Q: The target is a winged helix-turn-helix transcriptional regulator from an unclassified Streptomyces, possibly one domain of it, and the binder is an 87-residue minibinder.

Target sequence: MTRSRAHDPNVCGVTAAIAVIDGKWKTALLWTLETGPRRPGEMRRMLPGLTEKVLTQALREMEEDGLVLREVHDVRPLKTVYSLTGFGRDLCAALAPLSDWGHRRLDGMAARVPVETAVRQDL

Starting binder: SEMEELFRRLAELGVRAGENGDAEELEDFASRVLSPENYEIFDDGIDRFFALIVDAEENGEELDADALIRLFREGFPDFYEEYRRAQ

Folding the sequences together gives this model.
């Protein structure tokens, strides 16, 4: 039985892109890395509620998907640093307009007044 | 043996952190008892500890308390020497 479920050839590009960021924390992790390389502890402290095991699992999945690069610096003490790959940076750039759209939607919801039957344009 | 007792206490909290996937209790204790310089060294060790846990689980290993103790010690291979140098 074939186990390739993430990228069905009949799936559109948007659906494929969403599949690699699907989950609670991956988009937030992308944004933490957009400004530069970070150690896991730094990312954890930037994202309250993210536990150590969940962070480690998410970063491994993102590495597997080619979004981040893990480097172990042989200094004292040993340091693990994550950074975006070129593909990860391209994904962040592709997400920026979507983020703008989402912010506009949230602003519109905050200003919205319930007007269920207030206006009909074509009467 | 103050360092041996300290590490024993940290390892006990480390086992609980490994069982729960959450190091909040361990980090809270460490922040109270370690100098800021030693805490920086400790923070890197925690990252290594959880990397070892995830590696082991991906290889199909079940992690009982004894295994978690061993992985915790692997995250801190030179605990005594590192803490002495940081003092």

Where do they meet?

A: The site includes the target's helical residues Pro40, Arg44, Arg45, Glu52, Lys53, Thr56, Gln57 and Arg60, loop residues Arg39, Thr51 and Arg76 to Leu78, and strand residues Arg70, Lys79, Thr80 and Tyr82. The binder covers this largely basic surface with its third helix, along with the start of helix 2 and the loop before it. Every structure and change in binding described here is predicted, not measured.

Q: The first trial is Ser31Arg, in the binder's helix 2, where the serine has no steady contact with the target. What happens?

A: Predicted binding is about the same, so the starting design remains the running best. The arginine lies near the like charge of the target's Arg45, apparently at little cost.

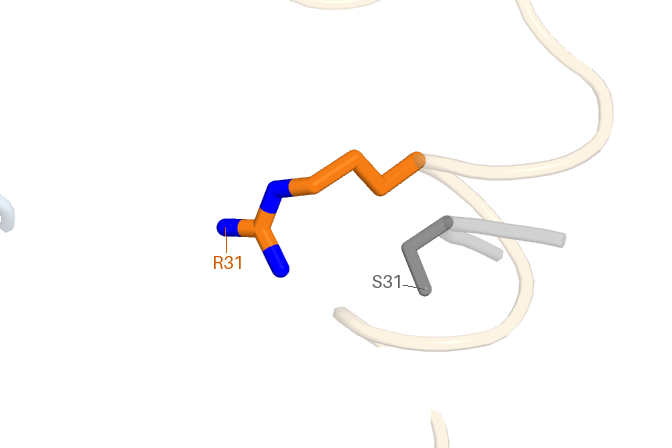
Ser31Arg, with no target residue close enough to draw; close-ups show the old side chain in gray, the new one in orange and target residues in blue. Dashes in these pictures mark polar contacts in a single prediction; only those that persist from model to model count as bonds in the text.

Q: The binder's loop residue Gly21 hydrogen-bonds through its backbone to the target's Thr51 and the backbone of Lys53. What does Gly21Tyr do?

A: The predicted effect is large and negative, and glycine stays. No reliable pose emerges for the variant. Glycine permits close backbone approaches and unusual turns, either of which a tyrosine could obstruct.

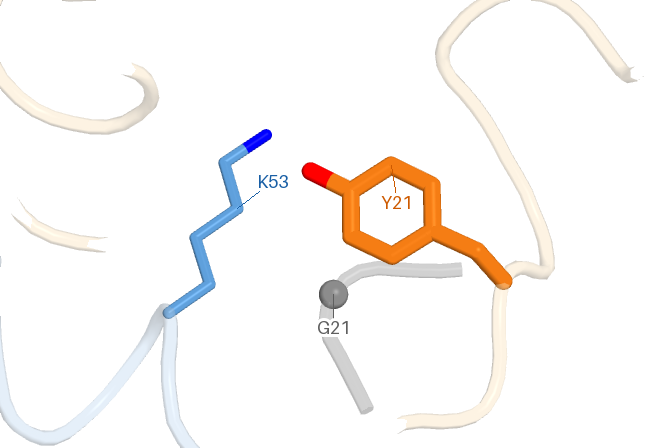
Gly21Tyr laid onto the earlier design's pose, with the target's Lys53.

Q: Phe50Asp and Ala51Trp come together in helix 3. Phe50 rests against the target's Glu52 and Lys53, while Ala51 only grazes Thr56 and Arg60. How does the pair fare?

A: It is expected to hurt badly and is dropped. The binder can no longer be placed with confidence. Aspartate brings charge where a ring lay, and tryptophan may be too bulky, but this trial cannot divide the blame.

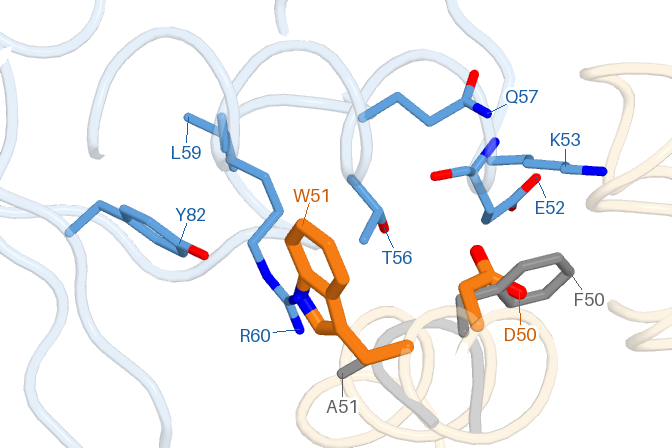
Phe50Asp and Ala51Trp laid onto the earlier pose, with the target's Glu52, Lys53, Thr56, Gln57, Leu59, Arg60 and Tyr82.

Q: What about Ala51Ile alone, at that same lightly touching position?

A: This is expected to be a stronger binder and becomes the running best. Ile51 reaches the target's Arg70 and Thr80, and the binder's Arg48 now leans on the target's Leu78. The branched hydrocarbon probably fills space that alanine leaves empty.

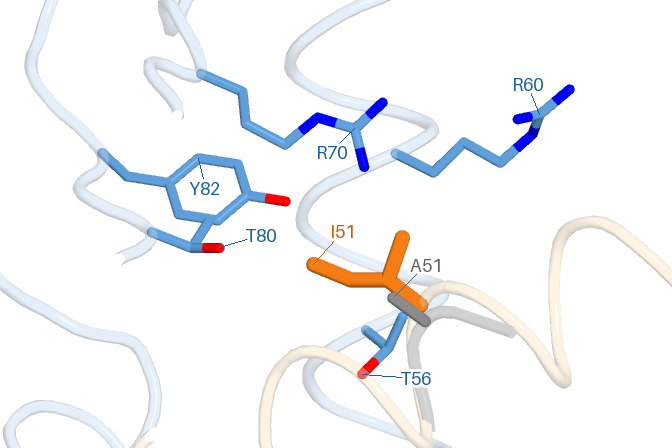
Ala51Ile, with the target's Thr56, Arg60, Arg70, Thr80 and Tyr82.

Q: Phe50Ser replaces the ring lying against the target's Glu52 and Lys53. What is the result?

A: The predicted effect is strongly negative, so Phe50 is retained. Again there is no trustworthy pose. Both small polar residues tried here accompany that result, suggesting that the ring supplies important packing against the hydrocarbon stems of those charged side chains.

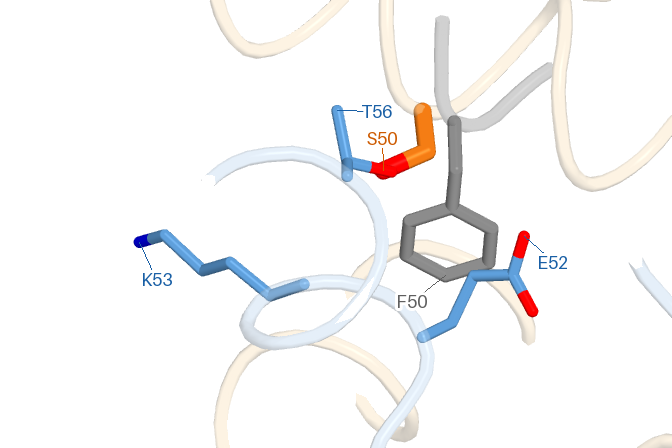
Phe50Ser, with the target's Glu52, Lys53 and Thr56.

Q: The binder's Asp44, in helix 3, forms a salt bridge with the target's Arg39. How does Asp44Glu compare?

A: It is expected to be a much weaker binder and is set aside. Glu44 lies against the target's Pro77 and Lys79 without bridging to Arg39, and the binder's Asp43 also loses a bridge to that arginine. The extra methylene may carry the charge out of position, so conserving charge does not ensure the same interaction.

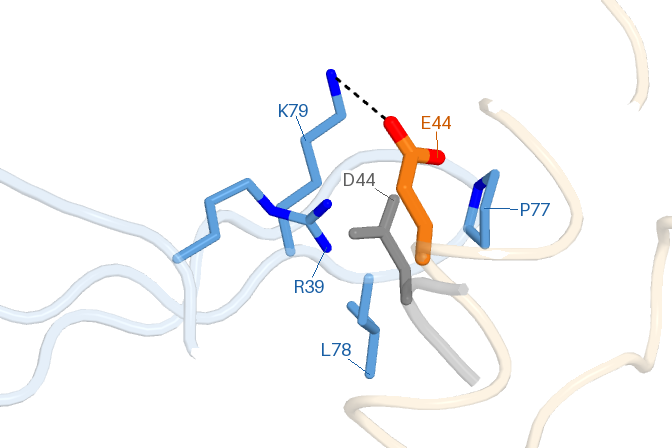
Asp44Glu, with the target's Arg39, Pro77, Leu78 and Lys79.

Q: In helix 2, the binder's Glu27 makes a salt bridge with the target's Arg44 and sits near its Glu52. What comes of Glu27Tyr?

A: The replacement is expected to help and joins Ile51 in the running best. Tyr27 packs against the target's Arg44. A neutral ring plausibly keeps contact with the arginine while removing repulsion from Glu52.

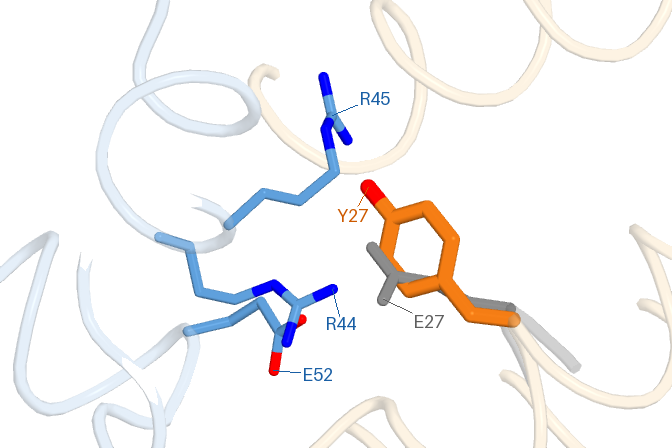
Glu27Tyr, with the target's Arg44, Arg45 and Glu52.

Q: Arg85, in the binder's helix 4, has no persistent target contact at this stage. Does Arg85Lys change anything?

A: The prediction is essentially unchanged, and arginine stays. Lysine keeps the charge and likewise finds no regular partner.

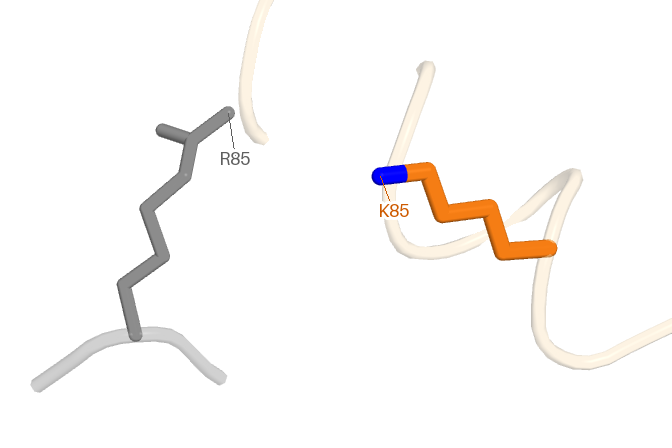
Arg85Lys, with the old binder laid onto the new pose and no target residue near enough to draw.

Q: Asp44Tyr is paired with Ala67Asp. Asp44 bridges to the target's Arg39, while Ala67, in helix 4, makes no lasting contact. What is the outcome?

A: The predicted effect is positive, and both enter the running best. Tyr44 packs against the target's Arg39, Pro77 and Lys79, whereas Asp67 stays out of contact. The binder's Asp47 and Asp55 gain salt bridges to Arg39 and Arg70 respectively, and its Val54 reaches Arg60, although Gly21 loses its bond to Thr51. A broad ring may suit the proline and long basic side chains while Asp47 takes over the charge pairing. Neither replacement is tried alone, however, so the credit belongs to the pair.

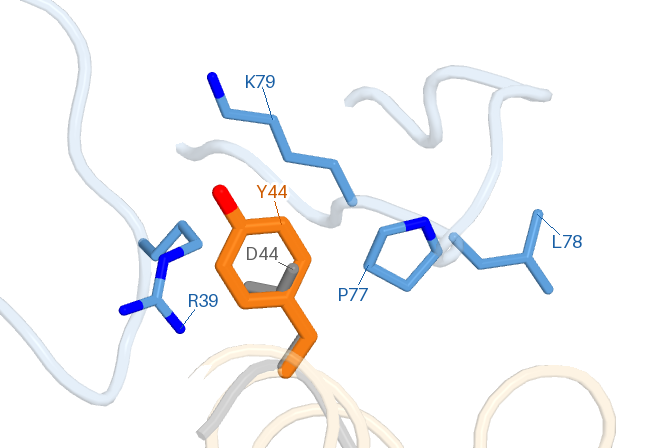
Asp44Tyr, with the target's Arg39, Pro77, Leu78 and Lys79.

Q: Gly21 now bonds backbone to backbone with the target's Glu52 and Lys53. How does Gly21His do?

A: It is expected to hurt considerably and is not kept. His21 touches Lys53, but the backbone hydrogen bonds are gone. As with tyrosine, a ring seems to prevent the close approach that glycine allows.

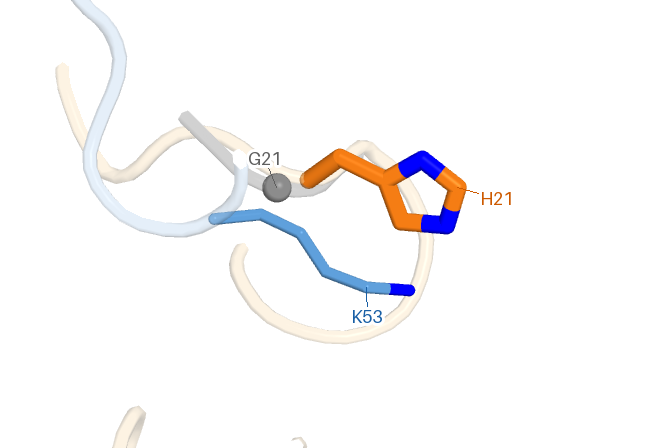
Gly21His, with the target's Lys53.

Q: The binder's Asp47, in helix 3, bridges to the target's Arg39, touches Pro40 and hydrogen-bonds to the backbone of Gly41. What about Asp47Phe?

A: The variant is expected to be a far weaker binder, so aspartate remains. Phe47 packs against the target's Pro40, Thr56, Leu59 and Tyr82, but can make neither polar interaction. The binder's Ile51 loses Thr80 and its Asp55 loses Arg70, while its Glu40 picks up Arg39 and its Phe50 gains Thr56. The added packing apparently cannot repay the loss of a well-placed carboxylate and the disturbance along the helix.

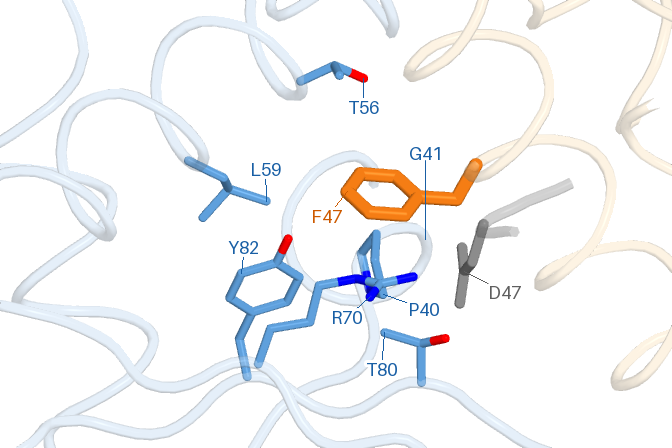
Asp47Phe, with the target's Pro40, Gly41, Thr56, Leu59, Arg70, Thr80 and Tyr82.

Q: Arg85Lys comes up again, with the binder's Arg85 now near the like charge of the target's Arg76. What happens in this setting?

A: The predicted effect is neutral, and the running best stands. Lys85 has no steady contact, so the possible repulsion it avoids is probably minor.

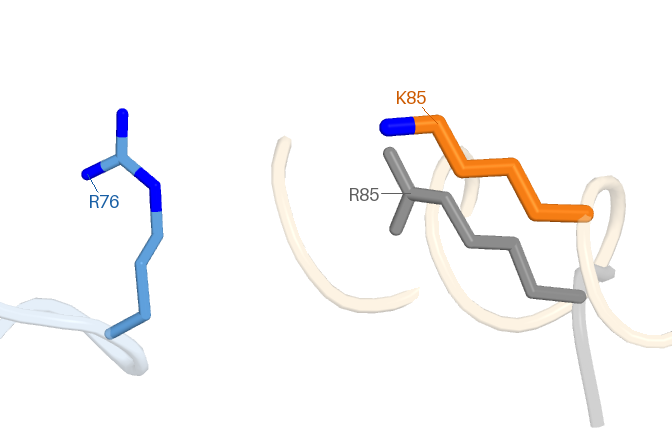
Arg85Lys, with the target's Arg76.

Q: Asp43Tyr and Asp55Gln both fall in helix 3. Asp43 forms salt bridges with the target's Arg39 and Arg45, and Asp55 with Arg60 and Arg70. How do they fare together?

A: The predicted effect is sharply negative, and neither is carried forward. The complex has no dependable pose. Removing acids from both ends of the helix's binding face probably weakens its match to the arginines, though either replacement could account for most of the loss.

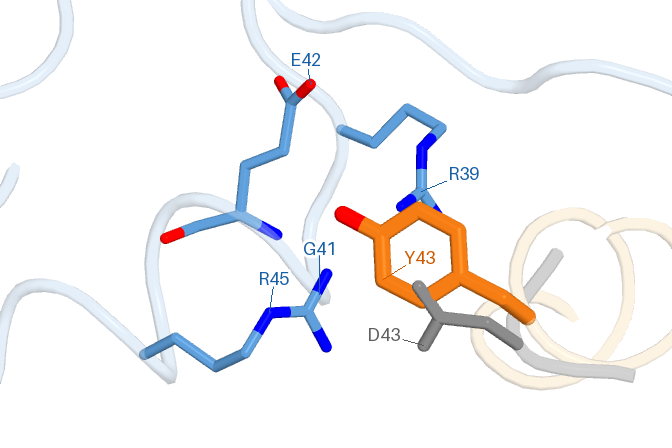
Asp43Tyr laid onto the earlier pose, with the target's Arg39, Gly41, Glu42 and Arg45.

Q: Next come Tyr44Phe and Glu82Leu. The binder's Tyr44 lies against the target's Arg39, Pro77 and Lys79, and its Glu82, in helix 4, bridges to Arg76. What follows?

A: The pair is expected to bind about equally well and is not adopted. Phe44 keeps the same partners, while Leu82 loses steady contact. Unless the effects cancel, neither the tyrosine hydroxyl nor that salt bridge seems to contribute much.

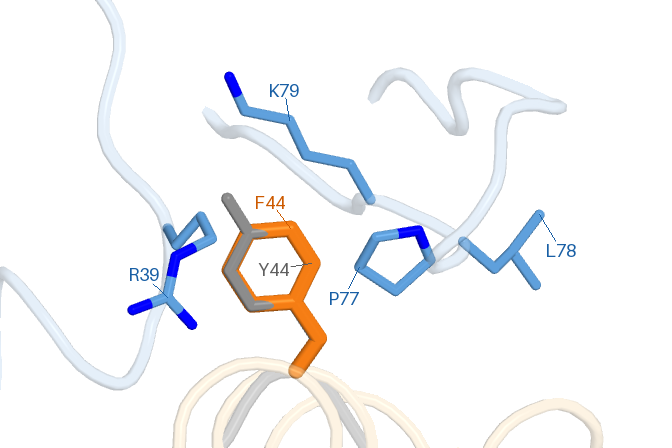
Tyr44Phe, with the target's Arg39, Pro77, Leu78 and Lys79.

Q: The binder's Asp78, also in helix 4, touches the target's Arg76 and forms a salt bridge with it. What does Asp78Asn do?

A: Predicted binding holds level, and Asp78 stays. Asparagine makes no lasting contact, which suggests that this peripheral bridge is dispensable, perhaps because water competes for it.

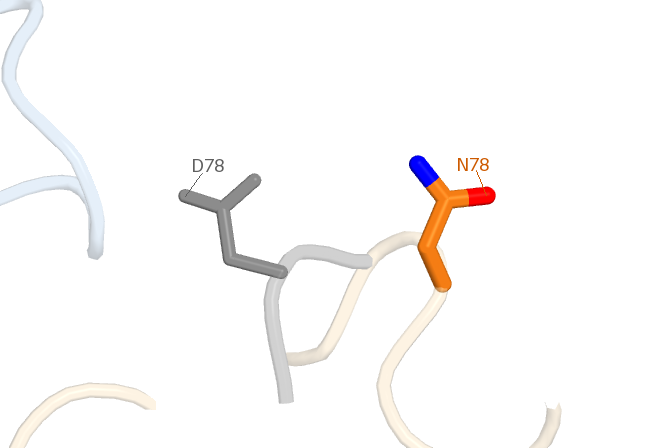
Asp78Asn, with the old binder laid onto the new pose and no target residue within drawing range.

Q: Arg48Glu reverses a charge in helix 3, where the binder's arginine rests on the target's Leu78. What is its effect?

A: No real change is predicted, so the running best keeps arginine. Glu48 still touches Leu78 and adds hydrogen bonds to the backbone and side chain of the target's Thr80, while the binder's Ile51 loses contact with Thr56. The gains and loss may offset each other.

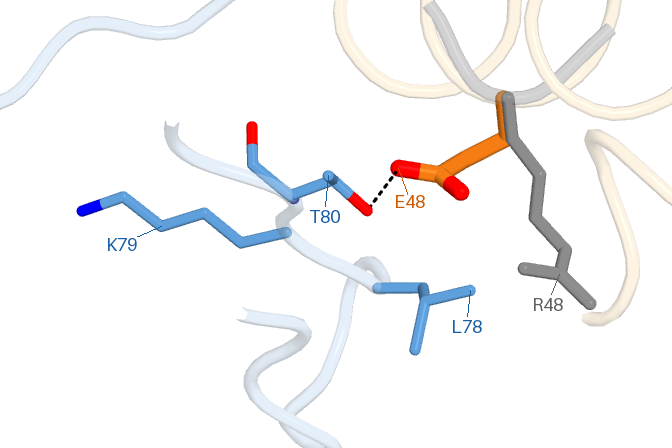
Arg48Glu, with the target's Leu78, Lys79 and Thr80.

Q: Which design is best overall?

A: The one carrying Glu27Tyr, Asp44Tyr, Ala51Ile and Ala67Asp. It is expected to be a much stronger binder than the start, and its interface is predicted with confidence. Tyr27 shows no steady contact in this final model, so its benefit may owe more to removing the acid than to packing.

Final sequence: SEMEELFRRLAELGVRAGENGDAEELYDFASRVLSPENYEIFDYGIDRFFILIVDAEENGEELDADDLIRLFREGFPDFYEEYRRAQ

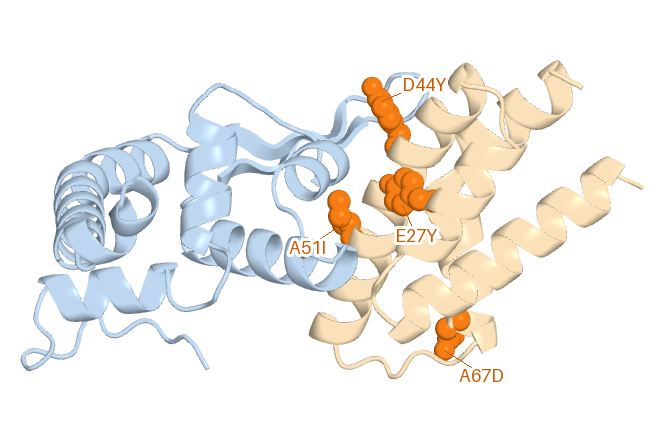
The whole final complex, with the target in pale blue, the binder in pale orange and side chains that differ from the start as orange spheres.

Q: What does this target want from a binder?

A: The predictions favor glycine at binder position 21, where the backbone meets the target's Glu52 and Lys53, and a helix 3 that combines packing with precisely placed acids. For packing, they favor Phe50 against the target's Glu52 and Lys53, Ile51 against Thr56 and Thr80, and, on evidence from paired replacements, an aromatic ring at 44 against Arg39, Pro77 and Lys79. For charge, they favor Asp47 beside the target's Arg39 and Gly41, with Asp43 and Asp55, tested only together, facing the arginines. At binder position 27, tyrosine is preferred to glutamate.

Binder positions 31, 48, 78, 82 and 85 appear tolerant of the replacements tried. The predictions argue against rings at 21, small polar residues at 50, glutamate at 44, a hydrophobic ring in place of Asp47, and removing the acids at 43 and 55 together.